# Fitting a nanobody to a helix and loop surface of ribosomal protein bS16

This site on bS16, a protein of the bacterial small ribosomal subunit, posed a mixed chemical problem. Two helices and their connecting loop presented nonpolar side chains, exposed backbone and charged residues close together. A binder had to cover the greasy parts without leaving polar groups buried and unpaired.

The binder was a 116-residue nanobody. All structures and effects on binding described here were computed, so treat them as plausible guesses rather than measurements.

Target sequence: MLKIRLSRAGRKHIPFFHIVLTEHKQSAKHGYIKVLGFYNPITKELKFDEKDAASYIANGAQYSETLVKVLERSKK

Starting nanobody: QLQLVESGGGLVQAGGSLRLSCTASGSADVMGWFRQGPGKEREFVAVILIKLDVIYYVDSVKGRFTISRDNAKNTLYLQMNSLKSEDTAVYYCAASESLTRSWWYWGKGTRVTVSS

Co-folded model of the target and the binder:
Amino acid sequence: MLKIRLSRAGRKHIPFFHIVLTEHKQSAKHGYIKVLGFYNPITKELKFDEKDAASYIANGAQYSETLVKVLERSKK
Amino acid sequence: QLQLVESGGGLVQAGGSLRLSCTASGSADVMGWFRQGPGKEREFVAVILIKLDVIYYVDSVKGRFTISRDNAKNTLYLQMNSLKSEDTAVYYCAASESLTRSWWYWGKGTRVTVSS
């Protein structure tokens, strides 16, 4: 089962996240299948391929709760 | 337990149109349409991520099919235009209560036959 979640991708004390497609039981540290975007929590900059993500959701993937909250805030 | 009731299927000539409806018994974060043609596996047609207001269609129906909702009635629609014989299938409504879970509820299906 696939999951779409935030993965810390940062340099040196700079908070920055990739949005990644992973296996549900896999740690994000051990790898991911695909990068779907990024999120900067300081600037609130968000790049996310929502259409590609929706295709995975239609095939049984799920969003992490944290990612849903980030995406909801970006729409308001 | 979310229940889904589809309607609107029927027989139509190629090039014609149909509108399918699906009424849900409660709230959902995701709703969509799937179809199963004769001798084929069930396949994705269209989905709406309601909470995020994102709509996605399989390429074969893009530009011909349109998803919409009636906010007051918990009802999802699929407007199917420029129908082709390959669109012949049983169409299923599906829904999930949460984007963070992969549990889906399914309707019984409504049959669409496109004659050529």
């Amino acid at each position: 089962m696939l999951k779409i979640r935030l993965s810390r991708a940062g340099r040196k004390h700079i908070p920055f996240f990739h949005i990644v497609l992973t296996e549900h039981k896999q740690s994000a540290k051990h790898g991911y299948i695909k990068v779907l975007g990024f999120y900067n929590p300081i600037t609130k900059e968000l790049k996310f391929d929502e259409k590609d993500a929706a295709s995975y959701i239609a095939n049984g993937a799920q969003y992490s709760e944290t990612l849903v909250k980030v995406l909801e805030r970006s729409k308001k | 337990q979310l229940q889904l009731v589809e309607s609107g299927g029927g027989l139509v000539q190629a090039g014609g149109s149909l509108r399918l409806s699906c009424t849900a018994s409660g709230s959902a974060d995701v709703m969509g349409w799937f179809r199963q043609g004769p001798g084929k596996e069930r396949e994705f047609v269209a989905v709406i991520l309601i909470k995020l207001d994102v709509i996605y269609y399989v390429d074969s129906v893009k530009g011909r099919f349109t998803i919409s909702r009636d906010n007051a009635k918990n009802t999802l629609y699929l407007q199917m235009n420029s129908l082709k014989s390959e669109d012949t299938a049983v169409y299923y409504c599906a829904a999930s209560e949460s984007l963070t879970r992969s549990w889906w509820y399914w309707g019984k299906g409504t049959r669409v036959t496109v004659s050529s």

Numbering is sequential along each chain and follows no antibody scheme. On the target, one helix carried Ala54, Ile57 and Ala58, the loop ran from Gly60 to Ser64, and the next helix carried Glu65, Val68, Leu71, Glu72 and Lys75. Each variant was made from, and compared with, the best design so far, called the template.

## L49F

Leu49, in the binder's second binding loop (CDR2), rested against target Ala54, Ile57 and Tyr63. The L49F change was predicted to hurt binding severely. The variant could not be placed reliably on the target, so its contacts were unknown. A rigid ring may have fitted poorly in the space that leucine occupied.

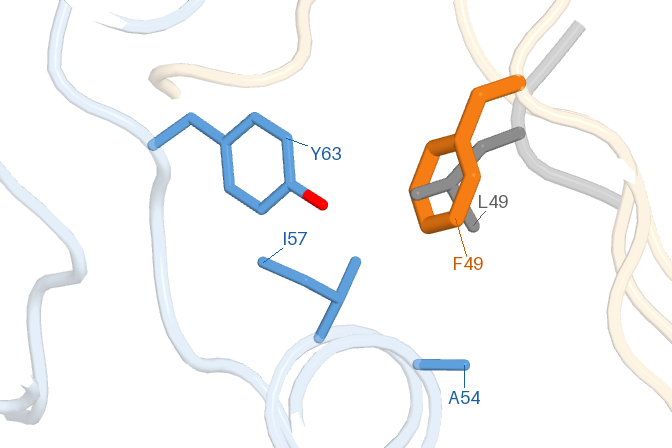
L49F, with the old side chain in gray, the new one in orange and target Ala54, Ile57 and Tyr63 in blue. Only one of the repeated predictions is pictured each time, with dashes for its possible hydrogen bonds; the discussion ignores those that don't recur across predictions.

## W104R

Trp104, in the binder's CDR3, only grazed target Ile57 and Gly60. Predicted binding after W104R was stronger, and this variant became the template.

Arg104 made no lasting target contact, but its neighbors gained hydrogen bonds to the target backbone: Ser102 to Gly60, and Trp103 to Ile57 and Ala58. Binder Lys51 lost its packing against target Glu72, and binder Thr100 its bond to target Gln62. Removing a bulky ring probably let CDR3 settle differently.

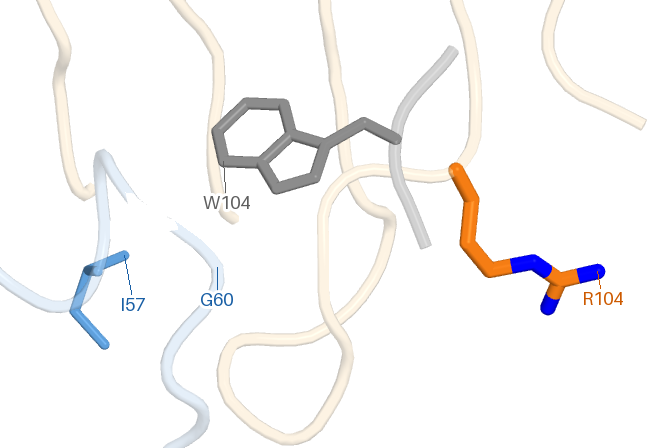
W104R beside target Ile57 and Gly60.

## L49W

In the new template, binder Leu49 lay in light contact with target Ile57 and Tyr63. Once L49W was introduced, the nanobody became a weaker binder in the prediction.

Trp49 packed against target Tyr63. At target Ala58, binder Phe34 gained contact while binder Trp103 lost its hydrogen bond. As with phenylalanine, the extra bulk may have disturbed the surrounding fit.

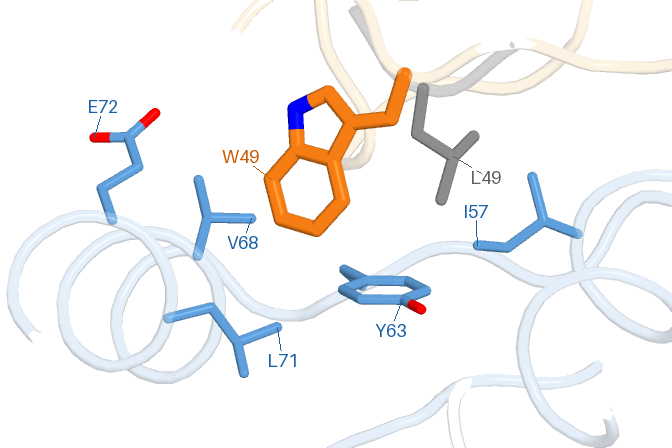
L49W among target Ile57, Tyr63, Val68, Leu71 and Glu72.

## T100S

Thr100 in CDR3 leaned on target Glu65. If T100S went ahead, the template was expected to remain the better binder. Ser100 merely brushed target Gln62, Tyr63 and Glu65. Serine kept the hydroxyl but lacked threonine's methyl group, which suggested that this small piece of packing was useful.

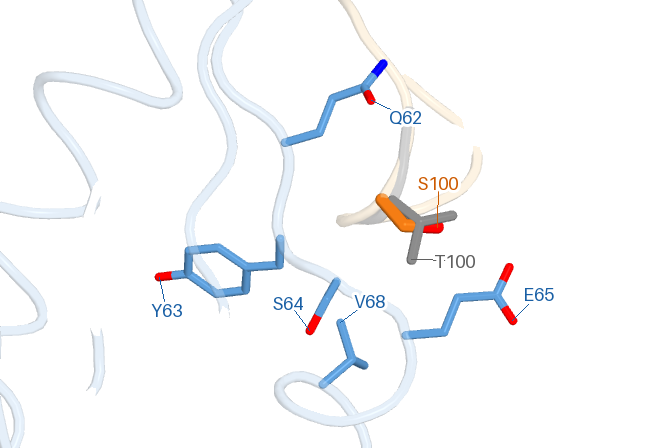
T100S with target Gln62, Tyr63, Ser64, Glu65 and Val68.

## S102T

Ser102 in CDR3 sat against target Gly60 and hydrogen-bonded to its backbone. The S102T change helped predicted binding and was carried forward with W104R.

Thr102 bonded to the backbone of target Gly60 and Ala61 and packed against Ile57. The added methyl probably supplied nonpolar contact while preserving the hydroxyl's role. Elsewhere, binder Leu99 left target Val68, binder Trp103 lost its bond to target Ala58, and binder Asp29 came near the like-charged target Glu72.

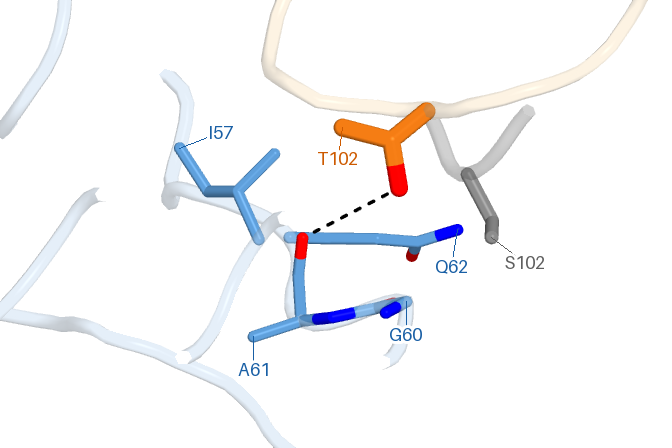
S102T with target Ile57, Gly60, Ala61 and Gln62.

## Y56G

Binder Tyr56, just past CDR2, covered target Ala54 and Ser55. Modelled binding after Y56G was much weaker.

Gly56 held no stable contact. Binder Trp103 gained interactions with target Ala58, but binder Leu49 left target Ile57, and binder Thr102 lost its bond to target Gly60. Deleting the side chain likely uncovered the helix and may have loosened the nanobody's own strand.

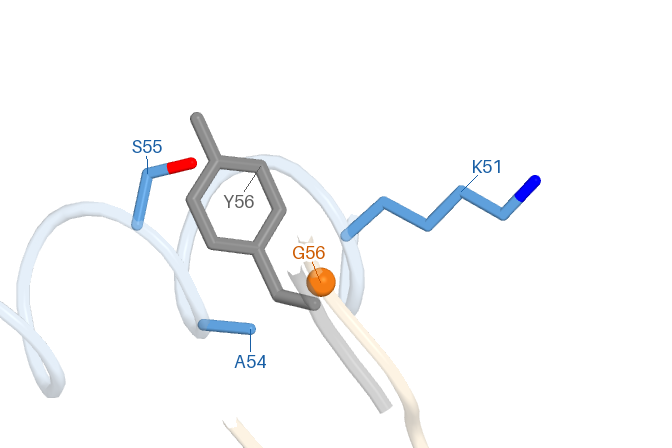
Y56G opposite target Lys51, Ala54 and Ser55.

## L99W

Leu99 in CDR3 packed against target Tyr63, and their backbones shared a hydrogen bond. With L99W introduced, the nanobody was predicted to become a far weaker binder. No trustworthy bound arrangement emerged. The indole was plausibly too large for a position where the two backbones had to approach closely.

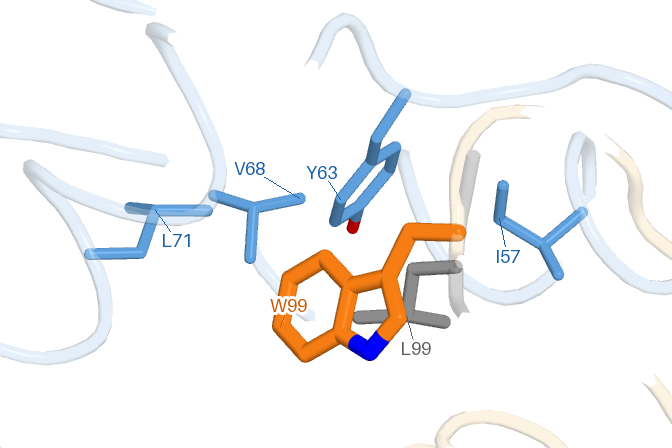
L99W with target Ile57, Tyr63, Val68 and Leu71.

## A28S

Ala28, in the binder's CDR1, had no persistent contact with the target. If A28S went ahead, the template was expected to be roughly matched as a binder. Ser28 also stayed clear of the target, so the added hydroxyl presumably had little to affect. The template kept alanine.

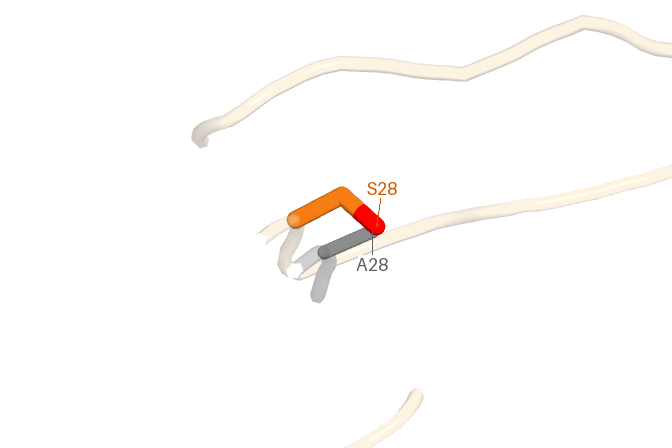
A28S, with no target residue near enough to be drawn.

## Y56F

Binder Tyr56 still lay over target Ala54 and Ser55. The Y56F change was about neutral for predicted binding and was not kept. Phe56 covered the same residues, suggesting that the tyrosine hydroxyl contributed little.

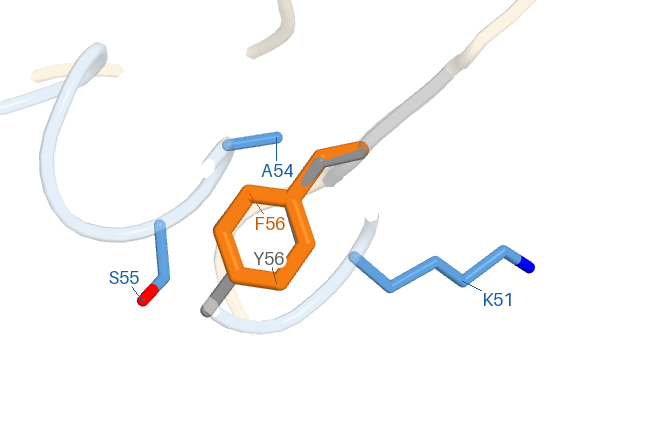
Y56F opposite target Lys51, Ala54 and Ser55.

## L52D

Leu52 in CDR2 nestled against target Leu71, Glu72 and Lys75, with a backbone hydrogen bond to Lys75. Binding after L52D was computed to be far weaker. The variant had no dependable pose. A likely cause was the cost of putting a carboxylate against the target's nonpolar Leu71 and acidic Glu72, even with Lys75 nearby.

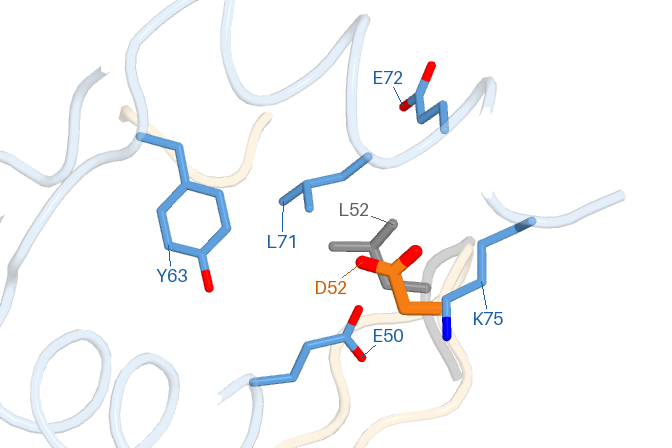
L52D laid onto the template's pose, with target Glu50, Tyr63, Leu71, Glu72 and Lys75.

## W103M

Trp103 in CDR3 packed against target Ile57 and hydrogen-bonded to its backbone. Once W103M was made, the modelled nanobody became a much weaker binder.

Met103 found no steady partner, and binder Leu49 and Thr102 also came away from target Ile57. New packing elsewhere, on target Gly60, Tyr63 and Val68, apparently did not compensate. Flexible methionine offered neither a flat ring nor an NH donor, and both probably mattered.

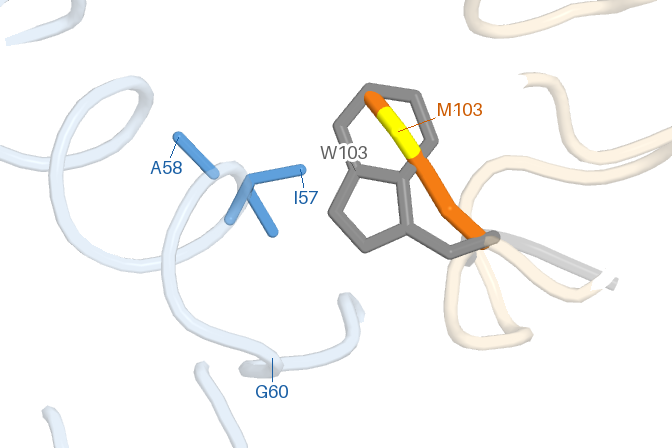
W103M beside target Ile57, Ala58 and Gly60.

## L99I

Binder Leu99 held target Tyr63 through both side chain and backbone. If L99I went ahead, the template was predicted to be the better binder by a wide margin.

Ile99 kept both interactions and added target Val68. Binder Thr100 gained contact with target Tyr63, while binder Leu49 lost target Ile57. These contacts did not explain so large a drop, although branching closer to the backbone may have strained the loop.

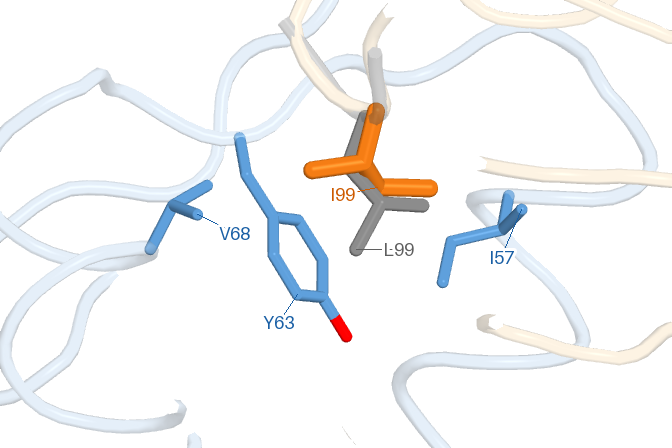
L99I with target Ile57, Tyr63 and Val68.

## W103F

Binder Trp103 gave target Ile57 both packing and a hydrogen bond. The W103F change hurt computed binding.

Phe103 kept the packing without the bond. Binder Thr102 also lost its bond to target Gly60, while binder Leu99 reached target Val68. The penalty was smaller than with methionine, consistent with an aromatic ring doing part of tryptophan's job.

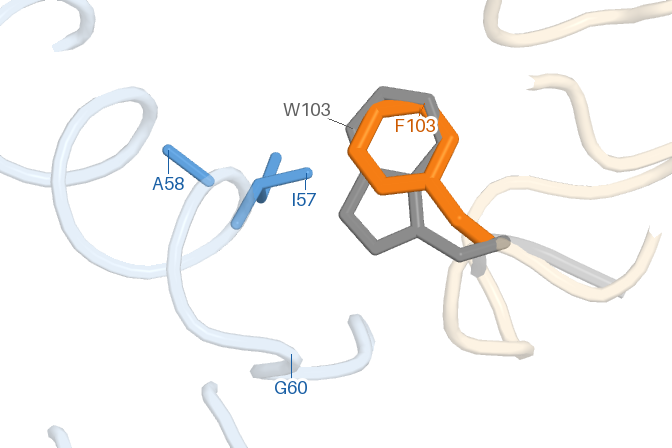
W103F beside target Ile57, Ala58 and Gly60.

## K51E

The binder's Lys51, in CDR2, only skimmed target Glu72 and Lys75. Predicted binding after K51E was much weaker.

Glu51 stayed in marginal contact with target Glu72, and binder Leu49 slipped off target Ile57. Charges interact without tight packing, so turning an attraction to Glu72 into a repulsion was a plausible cause.

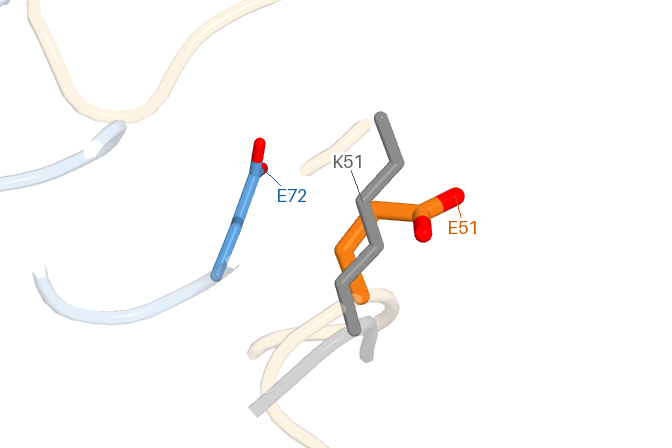
K51E near target Glu72.

## L99Y

Binder Leu99 remained paired with target Tyr63. Once L99Y was introduced, the nanobody became a far weaker binder by prediction, and its position on the target was uncertain. Together with the tryptophan and isoleucine variants, this suggested that the position needed leucine's particular shape as well as its hydrophobicity.

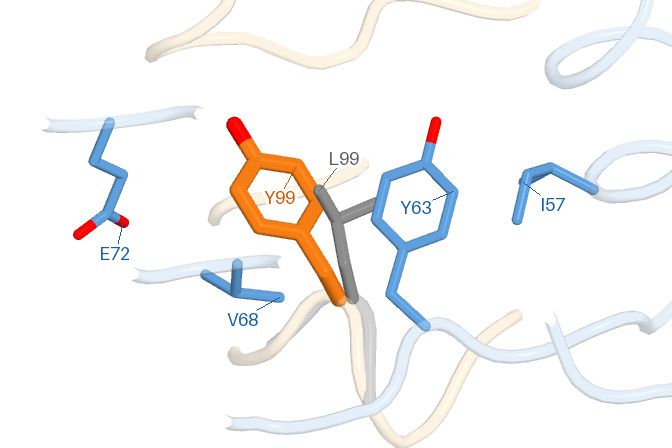
L99Y with target Ile57, Tyr63, Val68 and Glu72.

## T100R

Binder Thr100 rested on target Glu65. If T100R went ahead, the template was expected to bind better than the variant.

Arg100 kept the packing, formed a salt bridge with target Glu65 and made a backbone hydrogen bond to target Gln62. Binder Leu99 also gained target Val68. These gains left the outcome unexplained, though the cost of ordering and desolvating a long charged side chain may have outweighed them.

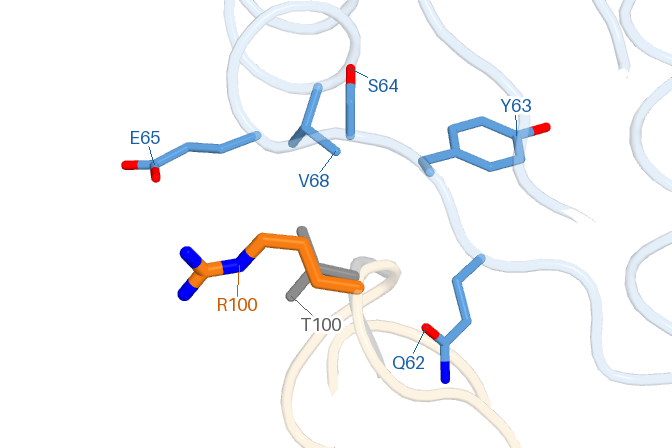
T100R with target Gln62, Tyr63, Ser64, Glu65 and Val68.

## D29L

Asp29 in CDR1 sat close to another negative charge, target Glu72. The D29L change was predicted to hurt binding badly.

Leu29 made no consistent target contact. Binder Leu99 gained target Val68, but binder Leu49 left target Ile57, and binder Thr102 lost its bond to target Gly60. The contacts gave no clear reason for the size of the loss. Aspartate may have supported the nanobody's own loop structure.

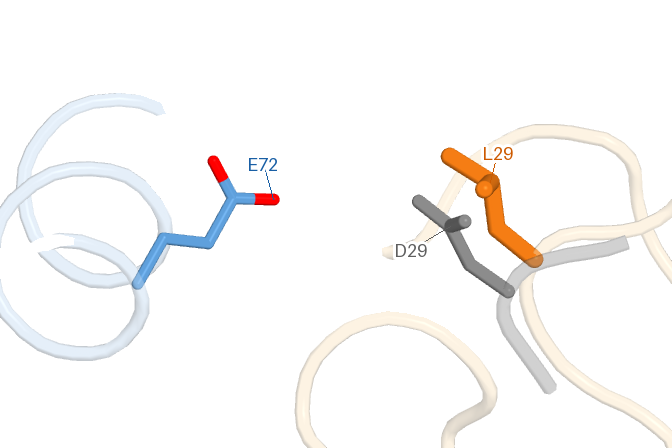
D29L near target Glu72.

## R101A

Arg101 in CDR3 made only glancing contact with target Gln62. Computed binding after R101A was far weaker.

Ala101 touched Gln62 just as lightly. Binder Trp103 gained a bond to the backbone of target Ala58, and binder Leu49 lost target Ile57. Direct contacts did not account for the result, so arginine perhaps acted through loop shape or overall charge.

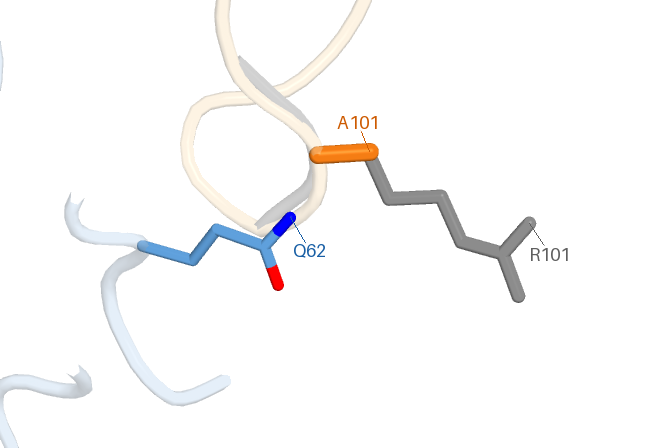
R101A near target Gln62.

## Y56K

The ring of binder Tyr56 lay against target Ala54 and Ser55. Once Y56K was introduced, the nanobody became a tighter binder in the prediction, and the replacement was kept.

Lys56 packed against target Ala54, while binder Val47 and Trp103 gained packing on target Ala58. Binder Leu49 and Thr102 left target Ile57, and Thr102 lost its bond to target Gly60. Lysine's methylene chain may have preserved cover that glycine could not, while allowing a closer fit around Ala58. The same Leu49 contact had vanished in several poor variants, so its loss alone probably did not explain them.

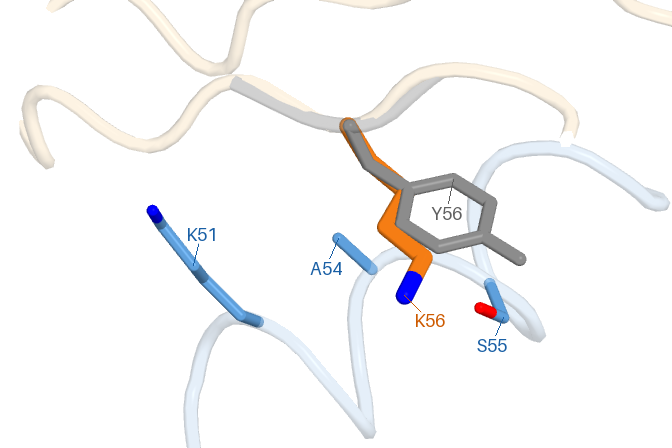
Y56K opposite target Lys51, Ala54 and Ser55.

## The design with Y56K, S102T and W104R

The best design combined these three replacements. It was predicted to bind far better than the starting nanobody, and its interface was modelled with confidence.

Final nanobody: QLQLVESGGGLVQAGGSLRLSCTASGSADVMGWFRQGPGKEREFVAVILIKLDVIKYVDSVKGRFTISRDNAKNTLYLQMNSLKSEDTAVYYCAASESLTRTWRYWGKGTRVTVSS

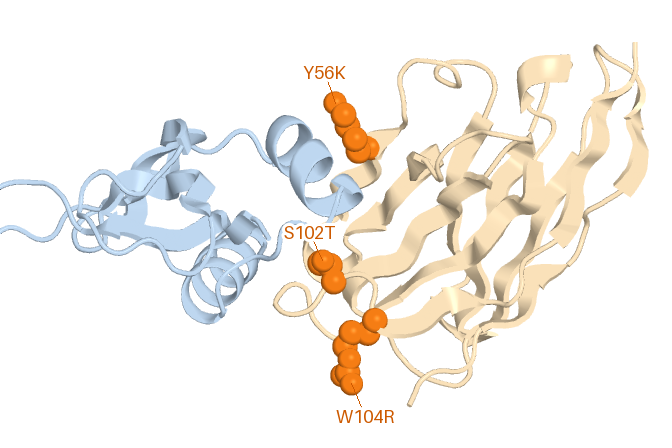
The whole final complex, with the target in pale blue, the binder in pale orange and the side chains that differ from the start as orange spheres.

## What this target wanted from a binder

The predictions favored a CDR3 fitted closely to the target's backbone. In the final design, binder Leu99 paired with target Tyr63, binder Thr102 bonded to target Ala61, and binder Trp103 bonded to target Ile57 and Ala58. Among the side chains tried, the preferences were leucine at 99, threonine at 100 and 102, and tryptophan at 103. Arginine outranked tryptophan at 104, apparently through its effect on neighboring residues.

Against the helices, the predictions favored nonpolar Leu52 on target Leu71, Glu72 and Lys75, and lysine over glutamate at binder position 51. Position 56 did best with a side chain covering target Ala54, with lysine ahead of either aromatic. Binder Phe44 and Val47 on target Ala58, and binder Val54 on target Glu50, completed the interface but were never varied.

The replacements to avoid, by prediction, were aromatics at binder positions 49 and 99, isoleucine at 99, acids at 51 and 52, and glycine at 56. Binder Asp29 and Arg101 were also best retained, even though their direct contacts gave little sign of their value.